# Design review: an antibody Fv against a DUF6429 protein

The target is a DUF6429 domain-containing protein from Pseudomonadota, or possibly one domain of it: MEIDKEKVDEAVLALLHLTLHDEGRAWKSFDWETLNRLHEKGLIQSPVSKAKSVVFTDKGLKESERLLHQLFAKQL

Starting Fv: VH: QVQLQQSGPRLVRPSQTLSLTCAISGDSVSSIALVWSWIRQSPSRGLEWLGRTSQTLSLRNKYAVSVESRITVNPDTSRNQFTLQLNSVTPEDTALYYCARINLVGPLFGRLDYWGQGTLVTVSS VL: QSALTQPASVSGSPGQSITISCTGTSSVDIGDAYVHWYQQHPDKAPKVLLYEDSKRPSGVSSRFSGSKSGNTASLTISGLQAEDQADYHCQSFDSSSRRVFGGGTKLTVL

Predicted starting complex, target first:
């Protein structure tokens, strides 16, 4: 079975949105390679730090909310 | 340039509702990258965060525990402003009230970077 | 009471260094959250002085520095000047991500 890393990155970005706290931070709860890819795509600020959380870019915040709706919103 | 202009009464009687307005220029109250907050200040309690409103999906309106049963903060997109409503006030609600902005993604993200001029509200008979 | 504990007042002479502490209470553990510092001169709104424990916004003198160890954050002002006379407020977040402030510290420059 081959894993589609682009779909993984989209799912992780959406889930980071759910972890927003302290009005601007998202919990650093995913593997390093995925977080680095999101950073390379300009969606989060650098994950390289001792902090337990990451910060969205403007593009990342907007995209994370869109993907949260697309992937995880209940269909009625 | 971002400016926050406050308006509202200076005197409110006990048991009434305190209503304050914060008019925004240079930004939009409906921006998903911004959070709009109310803070008050008194000699006995210092600065006290009261609550916020935000268009960001995961950031619901949230309020300080001390006032959460009595407070509502709402945006008004048609006038590009947001409001504070505090019900059933007592003299302990006498304070200098500020509105303020948080930018979720800017250089000062997560900090109260722009403040209104302040409105001193006295609650007394 | 304030969610964070600060001394009510601190004083120092021009040229000296002073430190203002900010300690979490039983309801707030600042070891897991960032601390921001605000400076407030009389009759003015607070303004951001330091953020994320120790970072300075552009325009803030390097005389202001911050640190955090365990449940205590510290603001240090070196080379104290008359214009540093102001109120200083620490701010963090409780376990439910509500913003909480310390009681404030009045700095007097003698």
């Amino acid at each position: 079975m081959e894993i589609d890393k682009e779909k993984v990155d989209e799912a992780v970005l959406a889930l980071l949105h759910l972890t927003l706290h302290d009005e601007g931070r998202a919990w650093k709860s995913f593997d390093w390679e995925t977080l680095n890819r999101l950073h390379e795509k300009g969606l989060i600020q650098s994950p390289v730090s001792k902090a337990k959380s990451v910060v969205f870019t403007d593009k990342g915040l907007k995209e994370s909310e869109r993907l949260l709706h697309q992937l995880f919103a209940k269909q009625l | 340039q971002v400016q926050l202009q406050q308006s509202g009464p200076r005197l409110v009687r006990p048991s009434q509702t305190l209503s304050l307005t914060c008019a925004i220029s240079g930004d939009s109250v409906s921006s998903i990258a911004l959070v709009w907050s109310w803070i008050r200040q008194s000699p006995s309690r210092g600065l006290e965060w009261l609550g916020r409103t935000s268009q960001t999906l995961s950031l619901r309106n949230k309020y300080a525990v001390s006032v959460e049963s009595r407070i509502t903060v709402n945006p008004d997109t048609s006038r590009n402003q947001f409001t504070l409503q505090l019900n059933s006030v007592t003299p302990e609600d006498t304070a200098l009230y500020y509105c303020a902005r948080i930018n979720l993604v800017g250089p000062l993200f997560g900090r109260l970077d722009y403040w209104g001029q302040g409105t001193l509200v006295t609650v007394s008979s | 009471q304030s969610a964070l504990t600060q001394p009510a007042s601190v004083s120092g002479s021009p040229g000296q260094s002073i430190t203002i502490s900010c300690t979490g209470t039983s309801s707030v553990d600042i070891g897991d959250a960032y601390v921001h510092w605000y400076q407030q001169h009389p009759d003015k709104a607070p303004k951001v002085l330091l953020y994320e424990d120790s970072k300075r916004p552009s325009g803030v003198s390097s005389r202001f520095s911050g640190s955090k160890s365990g449940n205590t954050a510290s603001l240090t002002i070196s080379g104290l000047q008359a214009e540093d006379q102001a109120d200083y407020h620490c701010q963090s977040f409780d376990s439910s991500s509500r913003r909480v402030f310390g009681g404030g510290t009045k700095l007097t420059v003698l």

The site centres on a target loop that carries acidic D22 and E23 and basic R25. Nearby lie H17, the V55 to T57 loop segment, and a helix bearing D58, L61, K62 and E65. The starting heavy chain reaches across these elements, while the light chain mainly meets the charged loop.

All structures and outcomes here are computed, with effects on binding inferred from modelled complexes rather than measured. Numbering is sequential along each chain and follows no antibody scheme. Each step is compared with the parent sequence, the best design up to that point.

## Step 1: heavy-chain L to F at position 104, light-chain Y to F at position 34

Heavy-chain L104 in CDR-H3 rests against target E23 and L61, and light-chain Y34 in CDR-L1 lies against target R25. With phenylalanine at both positions, the Fv is predicted to bind far more weakly, and the swaps are dropped. No reliable complex emerges, so contacts cannot explain the loss. The ring at 104 may be too bulky, but neither swap is isolated.

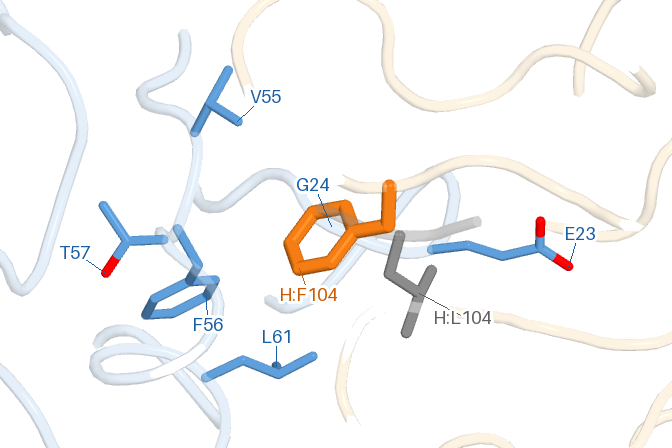
Heavy-chain L to F at position 104, with the old side chain gray, the new one orange, and target E23, G24, V55, F56, T57 and L61 blue. Throughout, dashed lines are the polar contacts of just the one model drawn; the text counts only contacts that most of the models share.

## Step 2: heavy-chain G to R at position 110

Heavy-chain G110 in CDR-H3 only grazes target E23. Arginine here makes a far poorer predicted binder and is not kept. Its placement on the target is uncertain. Despite the acid nearby, the loop may need glycine's small size or backbone freedom.

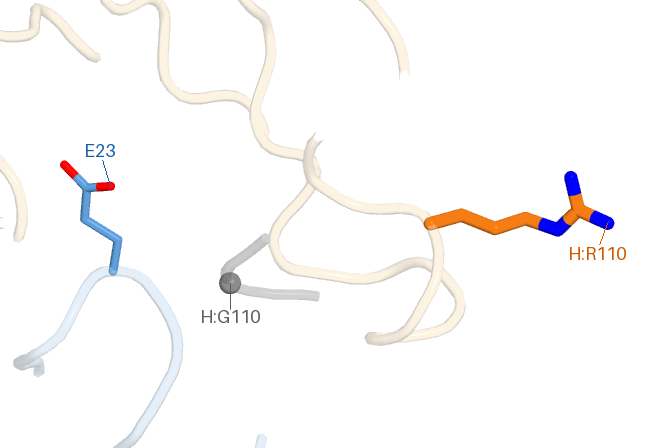
Heavy-chain G to R at position 110 near target E23, with the variant laid onto the parent's pose.

## Step 3: heavy-chain N to S at position 103

Heavy-chain N103 in CDR-H3 has no consistent contact with the target. With serine the modelled interface improves greatly, and this variant becomes the parent sequence. S103 merely brushes target E23, while heavy-chain S58 shifts its packing from target L20 to L18. These contacts hardly explain the gain; a smaller residue may let CDR-H3 settle better.

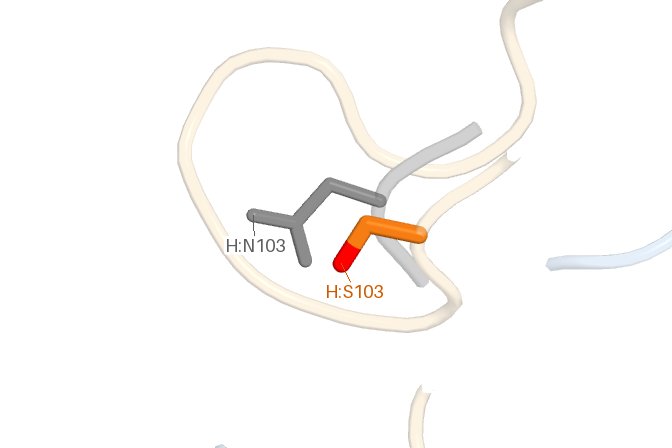
Heavy-chain N to S at position 103, with no target residue close enough to draw.

## Step 4: light-chain S to T at position 97 and R to K at position 99

In CDR-L3, S97 hydrogen-bonds to target D22 and R99 forms a salt bridge with target E23. These conservative swaps give a poorer predicted binder, so the parent stands. K99 keeps the bridge and heavy-chain F109 picks up target R25, but T97 trades the D22 bond for contact with target H21. The lost bond is a plausible cause, though lysine may contribute.

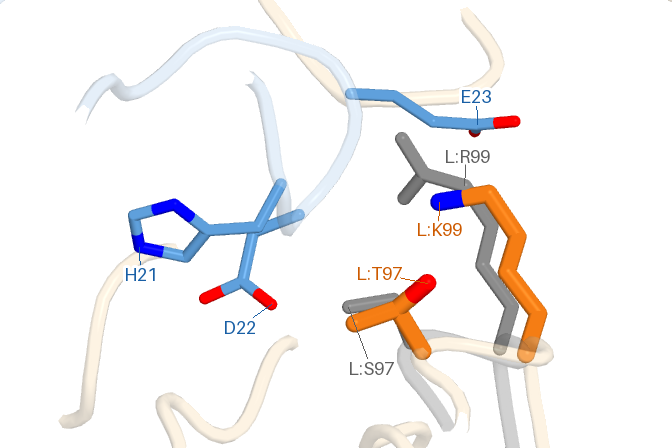
Light-chain S to T at position 97 and R to K at position 99, beside target H21, D22 and E23.

## Step 5: heavy-chain V to Y at position 35 and L to I at position 59

V35 in CDR-H1 lightly contacts target E23, as L59 in CDR-H2 does target L20. The modelled interface deteriorates sharply, and both swaps are discarded. There is no dependable pose to inspect. Tyrosine could crowd the space around E23, although an effect of isoleucine cannot be excluded.

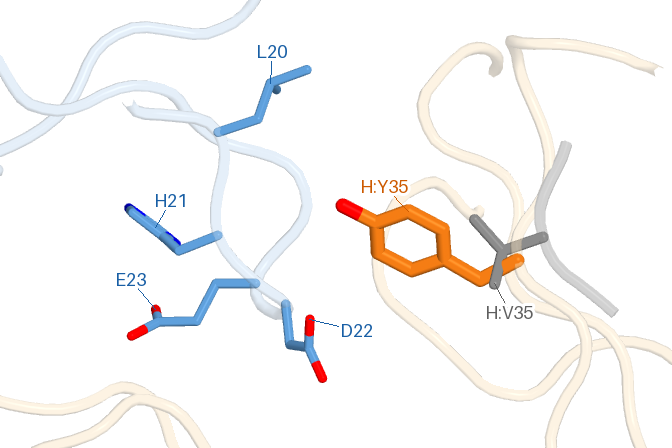
Heavy-chain V to Y at position 35, with target L20 through E23.

## Step 6: heavy-chain F to V at position 109, light-chain A to H at position 33

Heavy-chain F109 in CDR-H3 sits against target G24 and V55, while light-chain A33 in CDR-L1 makes no lasting contact. The variant is predicted to bind more tightly, and both swaps carry forward. V109 covers the same residues, so the ring appears dispensable. H33 touches and hydrogen-bonds to target D22, and light-chain S97 adds a bond to the D22 backbone. Fuller engagement of D22 may explain the gain, but the swaps are not separated.

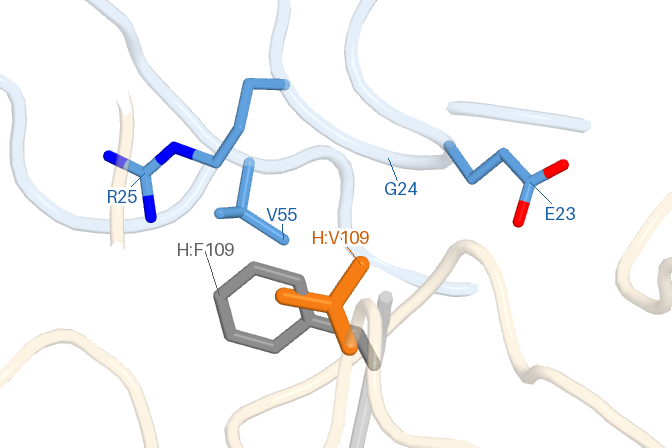
Heavy-chain F to V at position 109, among target E23, G24, R25 and V55.

## Step 7: heavy-chain I to V at position 102 and V to T at position 105

In CDR-H3, I102 leans on target E23, and V105 on target T57, D58 and L61. The pair of swaps yields a better predicted binder, which becomes the parent sequence. V102 draws back from E23, while T105 keeps valine's contacts, adds target F56 and hydrogen-bonds to D58. Heavy-chain I32 and L104 gain target L61 and G24, respectively. Threonine probably helps by adding a hydroxyl within valine's shape, though V102 may share the credit.

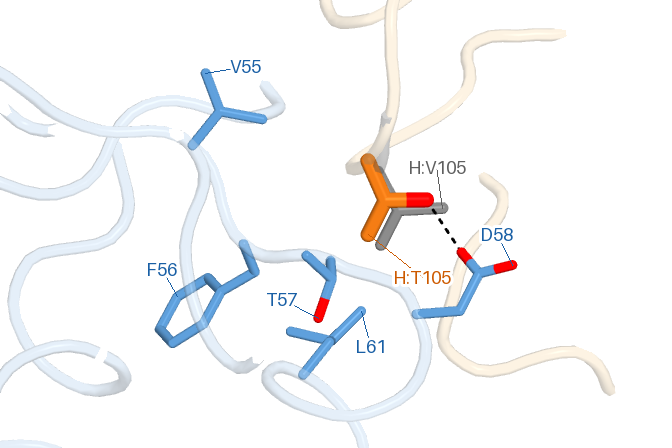
Heavy-chain V to T at position 105, with target V55 through D58 and L61.

## Step 8: light-chain F to S at position 93

The ring of F93 in CDR-L3 lies against target D22. The serine variant is predicted to bind much more weakly and is set aside. S93 hydrogen-bonds to target E23, but heavy-chain R52 moves its salt bridge from E23 to D22, heavy-chain L104 leaves E23, and light-chain H33 loses its D22 bond. The ring seems to keep the contacts around both acids in register.

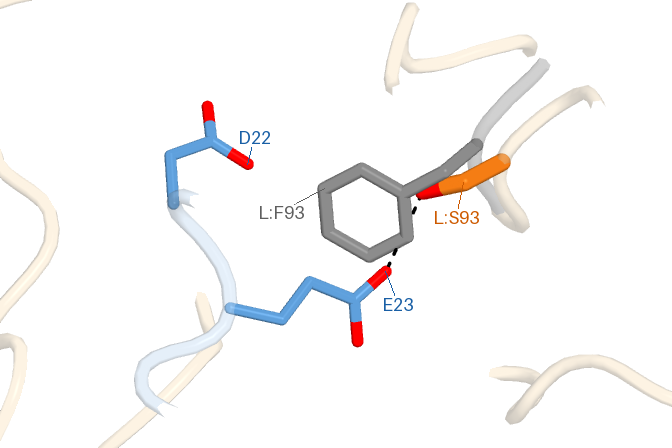
Light-chain F to S at position 93, beside target D22 and E23.

## Step 9: light-chain Y to E at position 34

Light-chain Y34 rests on target R25. Glutamate leaves predicted binding about the same, and tyrosine stays. E34 retains the packing and adds a salt bridge to R25, but it also approaches the like-charged target D22, and heavy-chain I32 loses target L61. The gains and costs may cancel.

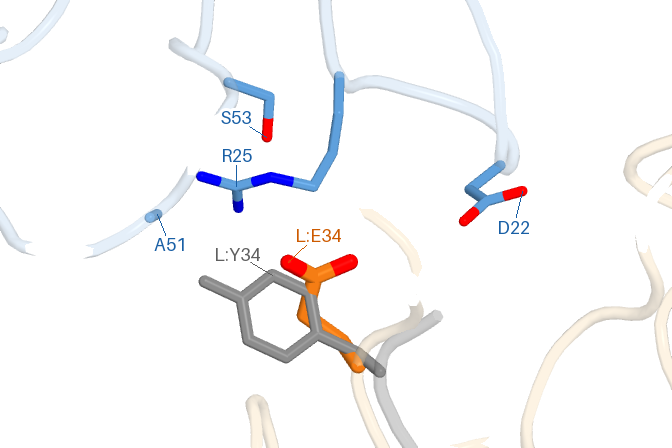
Light-chain Y to E at position 34, with target D22, R25, A51 and S53.

## Step 10: heavy-chain T to N at position 105

Heavy-chain T105 fits against target F56, T57, D58 and L61 and hydrogen-bonds to D58. With asparagine the modelled interface deteriorates, so threonine remains. N105 preserves the bond but loses L61. Heavy-chain S58 also gives up a backbone bond to target H17, although heavy-chain L59 gains target L20. Bonding to D58 is apparently not enough without the right fit beside L61.

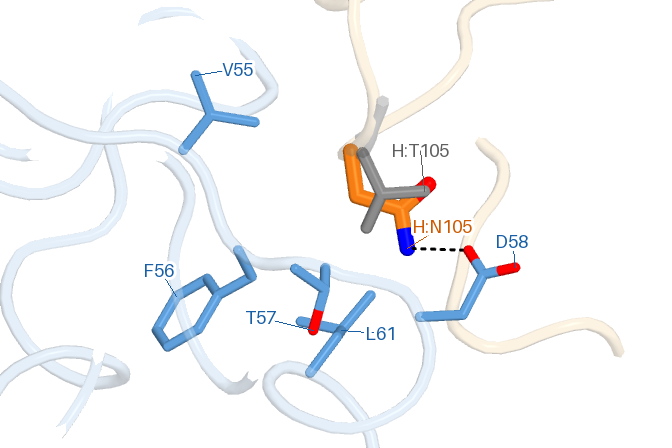
Heavy-chain T to N at position 105, with target V55 through D58 and L61.

## Step 11: heavy-chain V to I at position 35, light-chain F to G at position 93

Heavy-chain V35 skims target E23, and light-chain F93 presses on target D22. The result is a far poorer predicted binder, and neither swap is kept. I35 meets E23 more fully, but G93 scarcely reaches D22, and light-chain S97 loses its bond to the D22 backbone. Given step 8, the missing ring is the likelier cause.

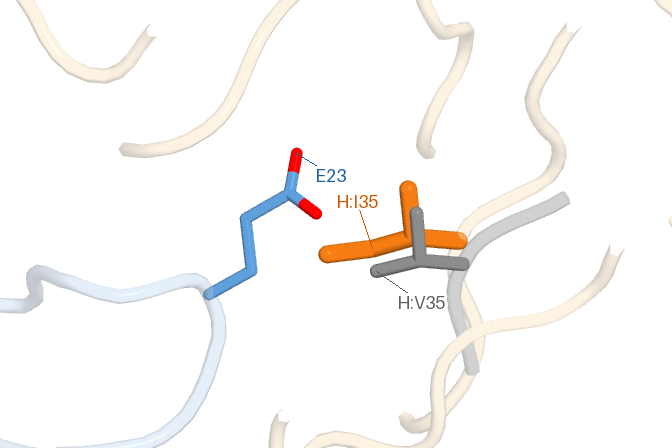
Heavy-chain V to I at position 35, next to target E23.

## Step 12: heavy-chain R to E at position 52

R52 in CDR-H2 forms a salt bridge with target E23. With the charge reversed, the Fv is predicted to bind more weakly, and arginine is retained. E52 puts a negative charge near E23, and heavy-chain contacts with target H17, L61 and L68 thin out. A new backbone bond between heavy-chain G110 and E23 seems unable to offset the repulsion.

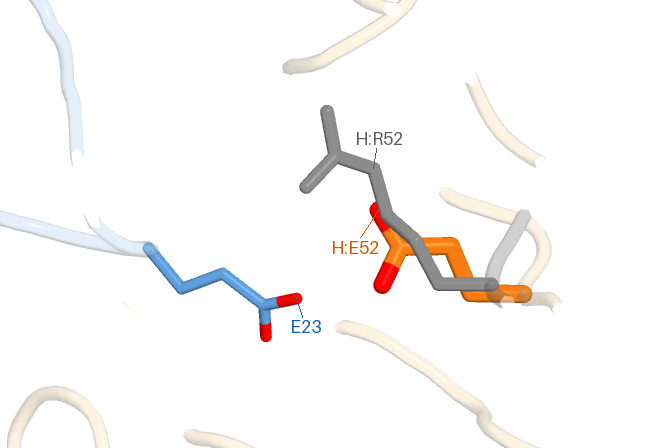
Heavy-chain R to E at position 52, next to target E23.

## Step 13: heavy-chain T to Q at position 56

T56 in CDR-H2 sits just within reach of target H17, L20, L61 and E65. Glutamine gives a poorer predicted binder and is dropped. Q56 hydrogen-bonds to H17 and contacts L61, but heavy-chain I32 loses L61, and heavy-chain L57 loses both its backbone bond and its packing with E65. The longer side chain probably gains contacts by displacing its neighbours.

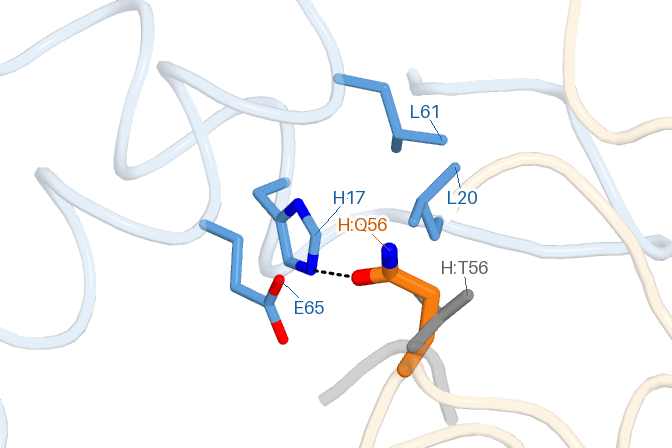
Heavy-chain T to Q at position 56, among target H17, L20, L61 and E65.

## Step 14: light-chain R to F at position 99

Light-chain R99 pairs its charge with target E23. The modelled interface deteriorates with phenylalanine, leaving the parent sequence in place. F99 lies against E23, as light-chain F93 now does, and heavy-chain G110 bonds to the E23 backbone. These additions appear to be a poor exchange for a salt bridge, since a nonpolar ring cannot neutralize a carboxylate.

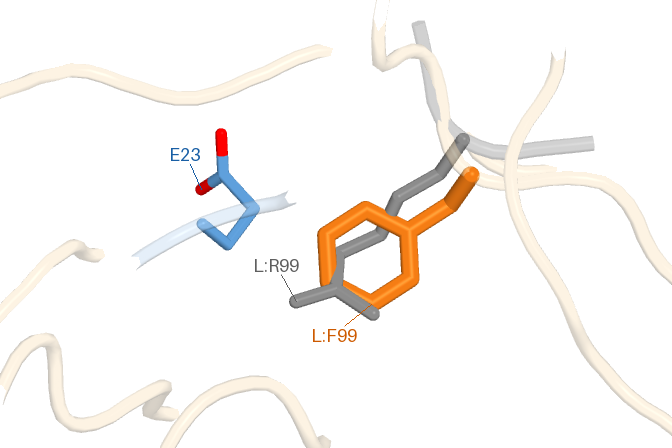
Light-chain R to F at position 99, beside target E23.

## Step 15: heavy-chain I to H at position 32, light-chain R to D at position 99

Heavy-chain I32 in CDR-H1 spans target L61, K62 and E65, while light-chain R99 bridges to target E23. This variant is predicted to bind far more weakly and is discarded. H32 retains only K62, D99 has no stable contact, and heavy-chain S58 lets go of target H17. Both the helix packing and the charge pairing probably matter, in unknown shares.

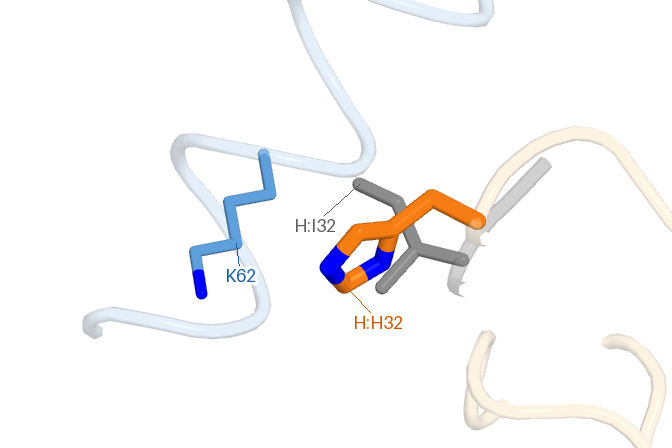
Heavy-chain I to H at position 32 near target K62, with the parent laid onto the variant's pose.

## Step 16: light-chain H to K at position 33

Light-chain H33 hydrogen-bonds to target D22. Lysine makes a comparable predicted binder, and histidine stays. K33 lies along D22 and forms a salt bridge with it, while light-chain D32 bridges to target K52. Either polar partner seems to serve D22, perhaps because the cost of desolvating charges offsets the new bridges.

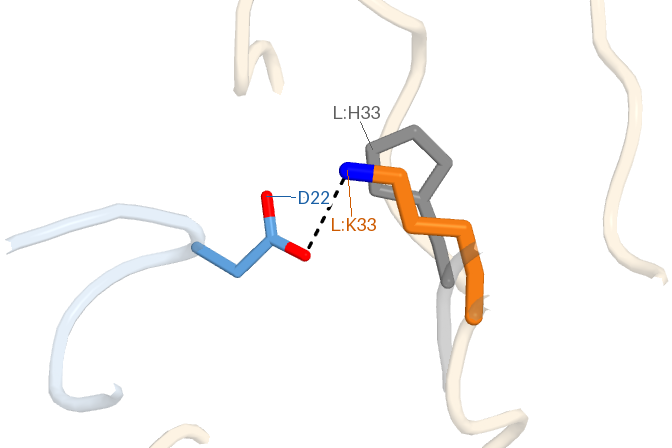
Light-chain H to K at position 33, beside target D22.

## Step 17: heavy-chain T to S at position 105

Heavy-chain T105 combines its bond to target D58 with packing on F56, T57, D58 and L61. Serine leaves the modelled interface about as good, and the parent is unchanged. S105 keeps the bond, F56 and L61, although other packing and a heavy-chain S58 backbone bond to target H17 lapse. This suggests that the hydroxyl matters more than threonine's methyl group.

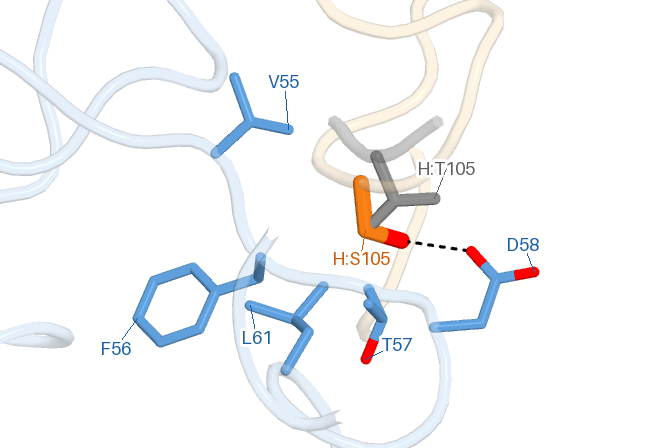
Heavy-chain T to S at position 105, with target V55 through D58 and L61.

## Step 18: heavy-chain T to L at position 105, light-chain F to Y at position 93

Heavy-chain T105 bonds to target D58 amid F56, T57 and L61, and light-chain F93 covers target D22. Together the swaps make a poorer predicted binder, and neither is adopted. Y93 still covers D22. L105 touches D58 and L61 but loses F56, T57 and the hydrogen bond. That points to position 105, although the tyrosine hydroxyl could also carry a cost.

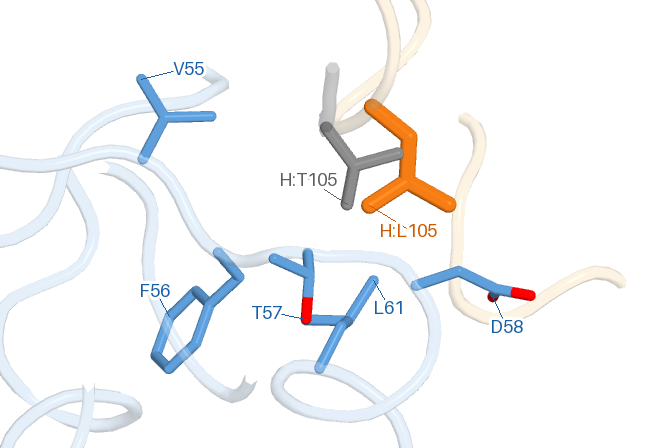
Heavy-chain T to L at position 105, with target V55 through D58 and L61.

## The best design and what the predictions favor

The best design comes from step 7 and is predicted to bind far more tightly than the start, with a confidently modelled interface. It carries heavy-chain V102, S103, T105 and V109 and light-chain H33.

Final Fv: VH: QVQLQQSGPRLVRPSQTLSLTCAISGDSVSSIALVWSWIRQSPSRGLEWLGRTSQTLSLRNKYAVSVESRITVNPDTSRNQFTLQLNSVTPEDTALYYCARVSLTGPLVGRLDYWGQGTLVTVSS VL: QSALTQPASVSGSPGQSITISCTGTSSVDIGDHYVHWYQQHPDKAPKVLLYEDSKRPSGVSSRFSGSKSGNTASLTISGLQAEDQADYHCQSFDSSSRRVFGGGTKLTVL

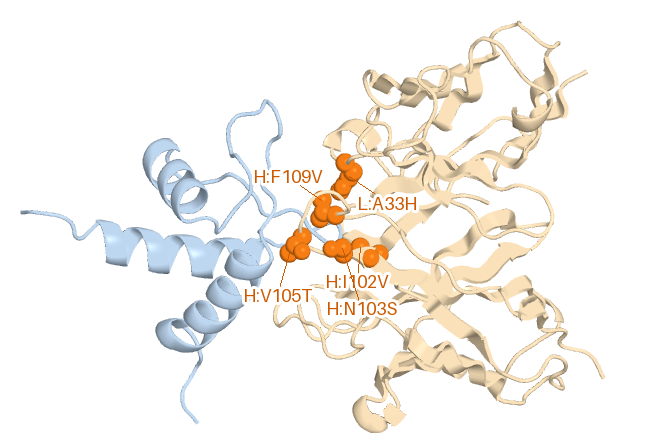
The final complex, with the target pale blue, the binder pale orange and side chains that differ from the start as orange spheres.

At the target's charged loop, the predictions favor arginines at heavy-chain 52 and light-chain 99 to pair with E23. Target D22 is best served by light-chain F93, S97 and a polar partner at 33, either histidine or lysine. Target R25 pairs with light-chain E52 and accepts tyrosine or glutamate at light-chain 34.

On the adjoining surface, they favor a small hydroxyl residue at heavy-chain 105 that bonds to target D58 while still reaching L61. Aliphatic heavy-chain I32, L57, L104 and V109 cover the target helix, G24 and V55, and heavy-chain S58 holds target H17. Compact residues are preferred at heavy-chain 56, 103 and 110, where contact is slight; serine at 103 gives the largest predicted gain.

The changes to avoid are acids or a nonpolar ring in place of the arginines facing E23, removal of the light-chain 93 ring, and added bulk at those compact positions. In these models, a new contact seldom pays when it disturbs those around it.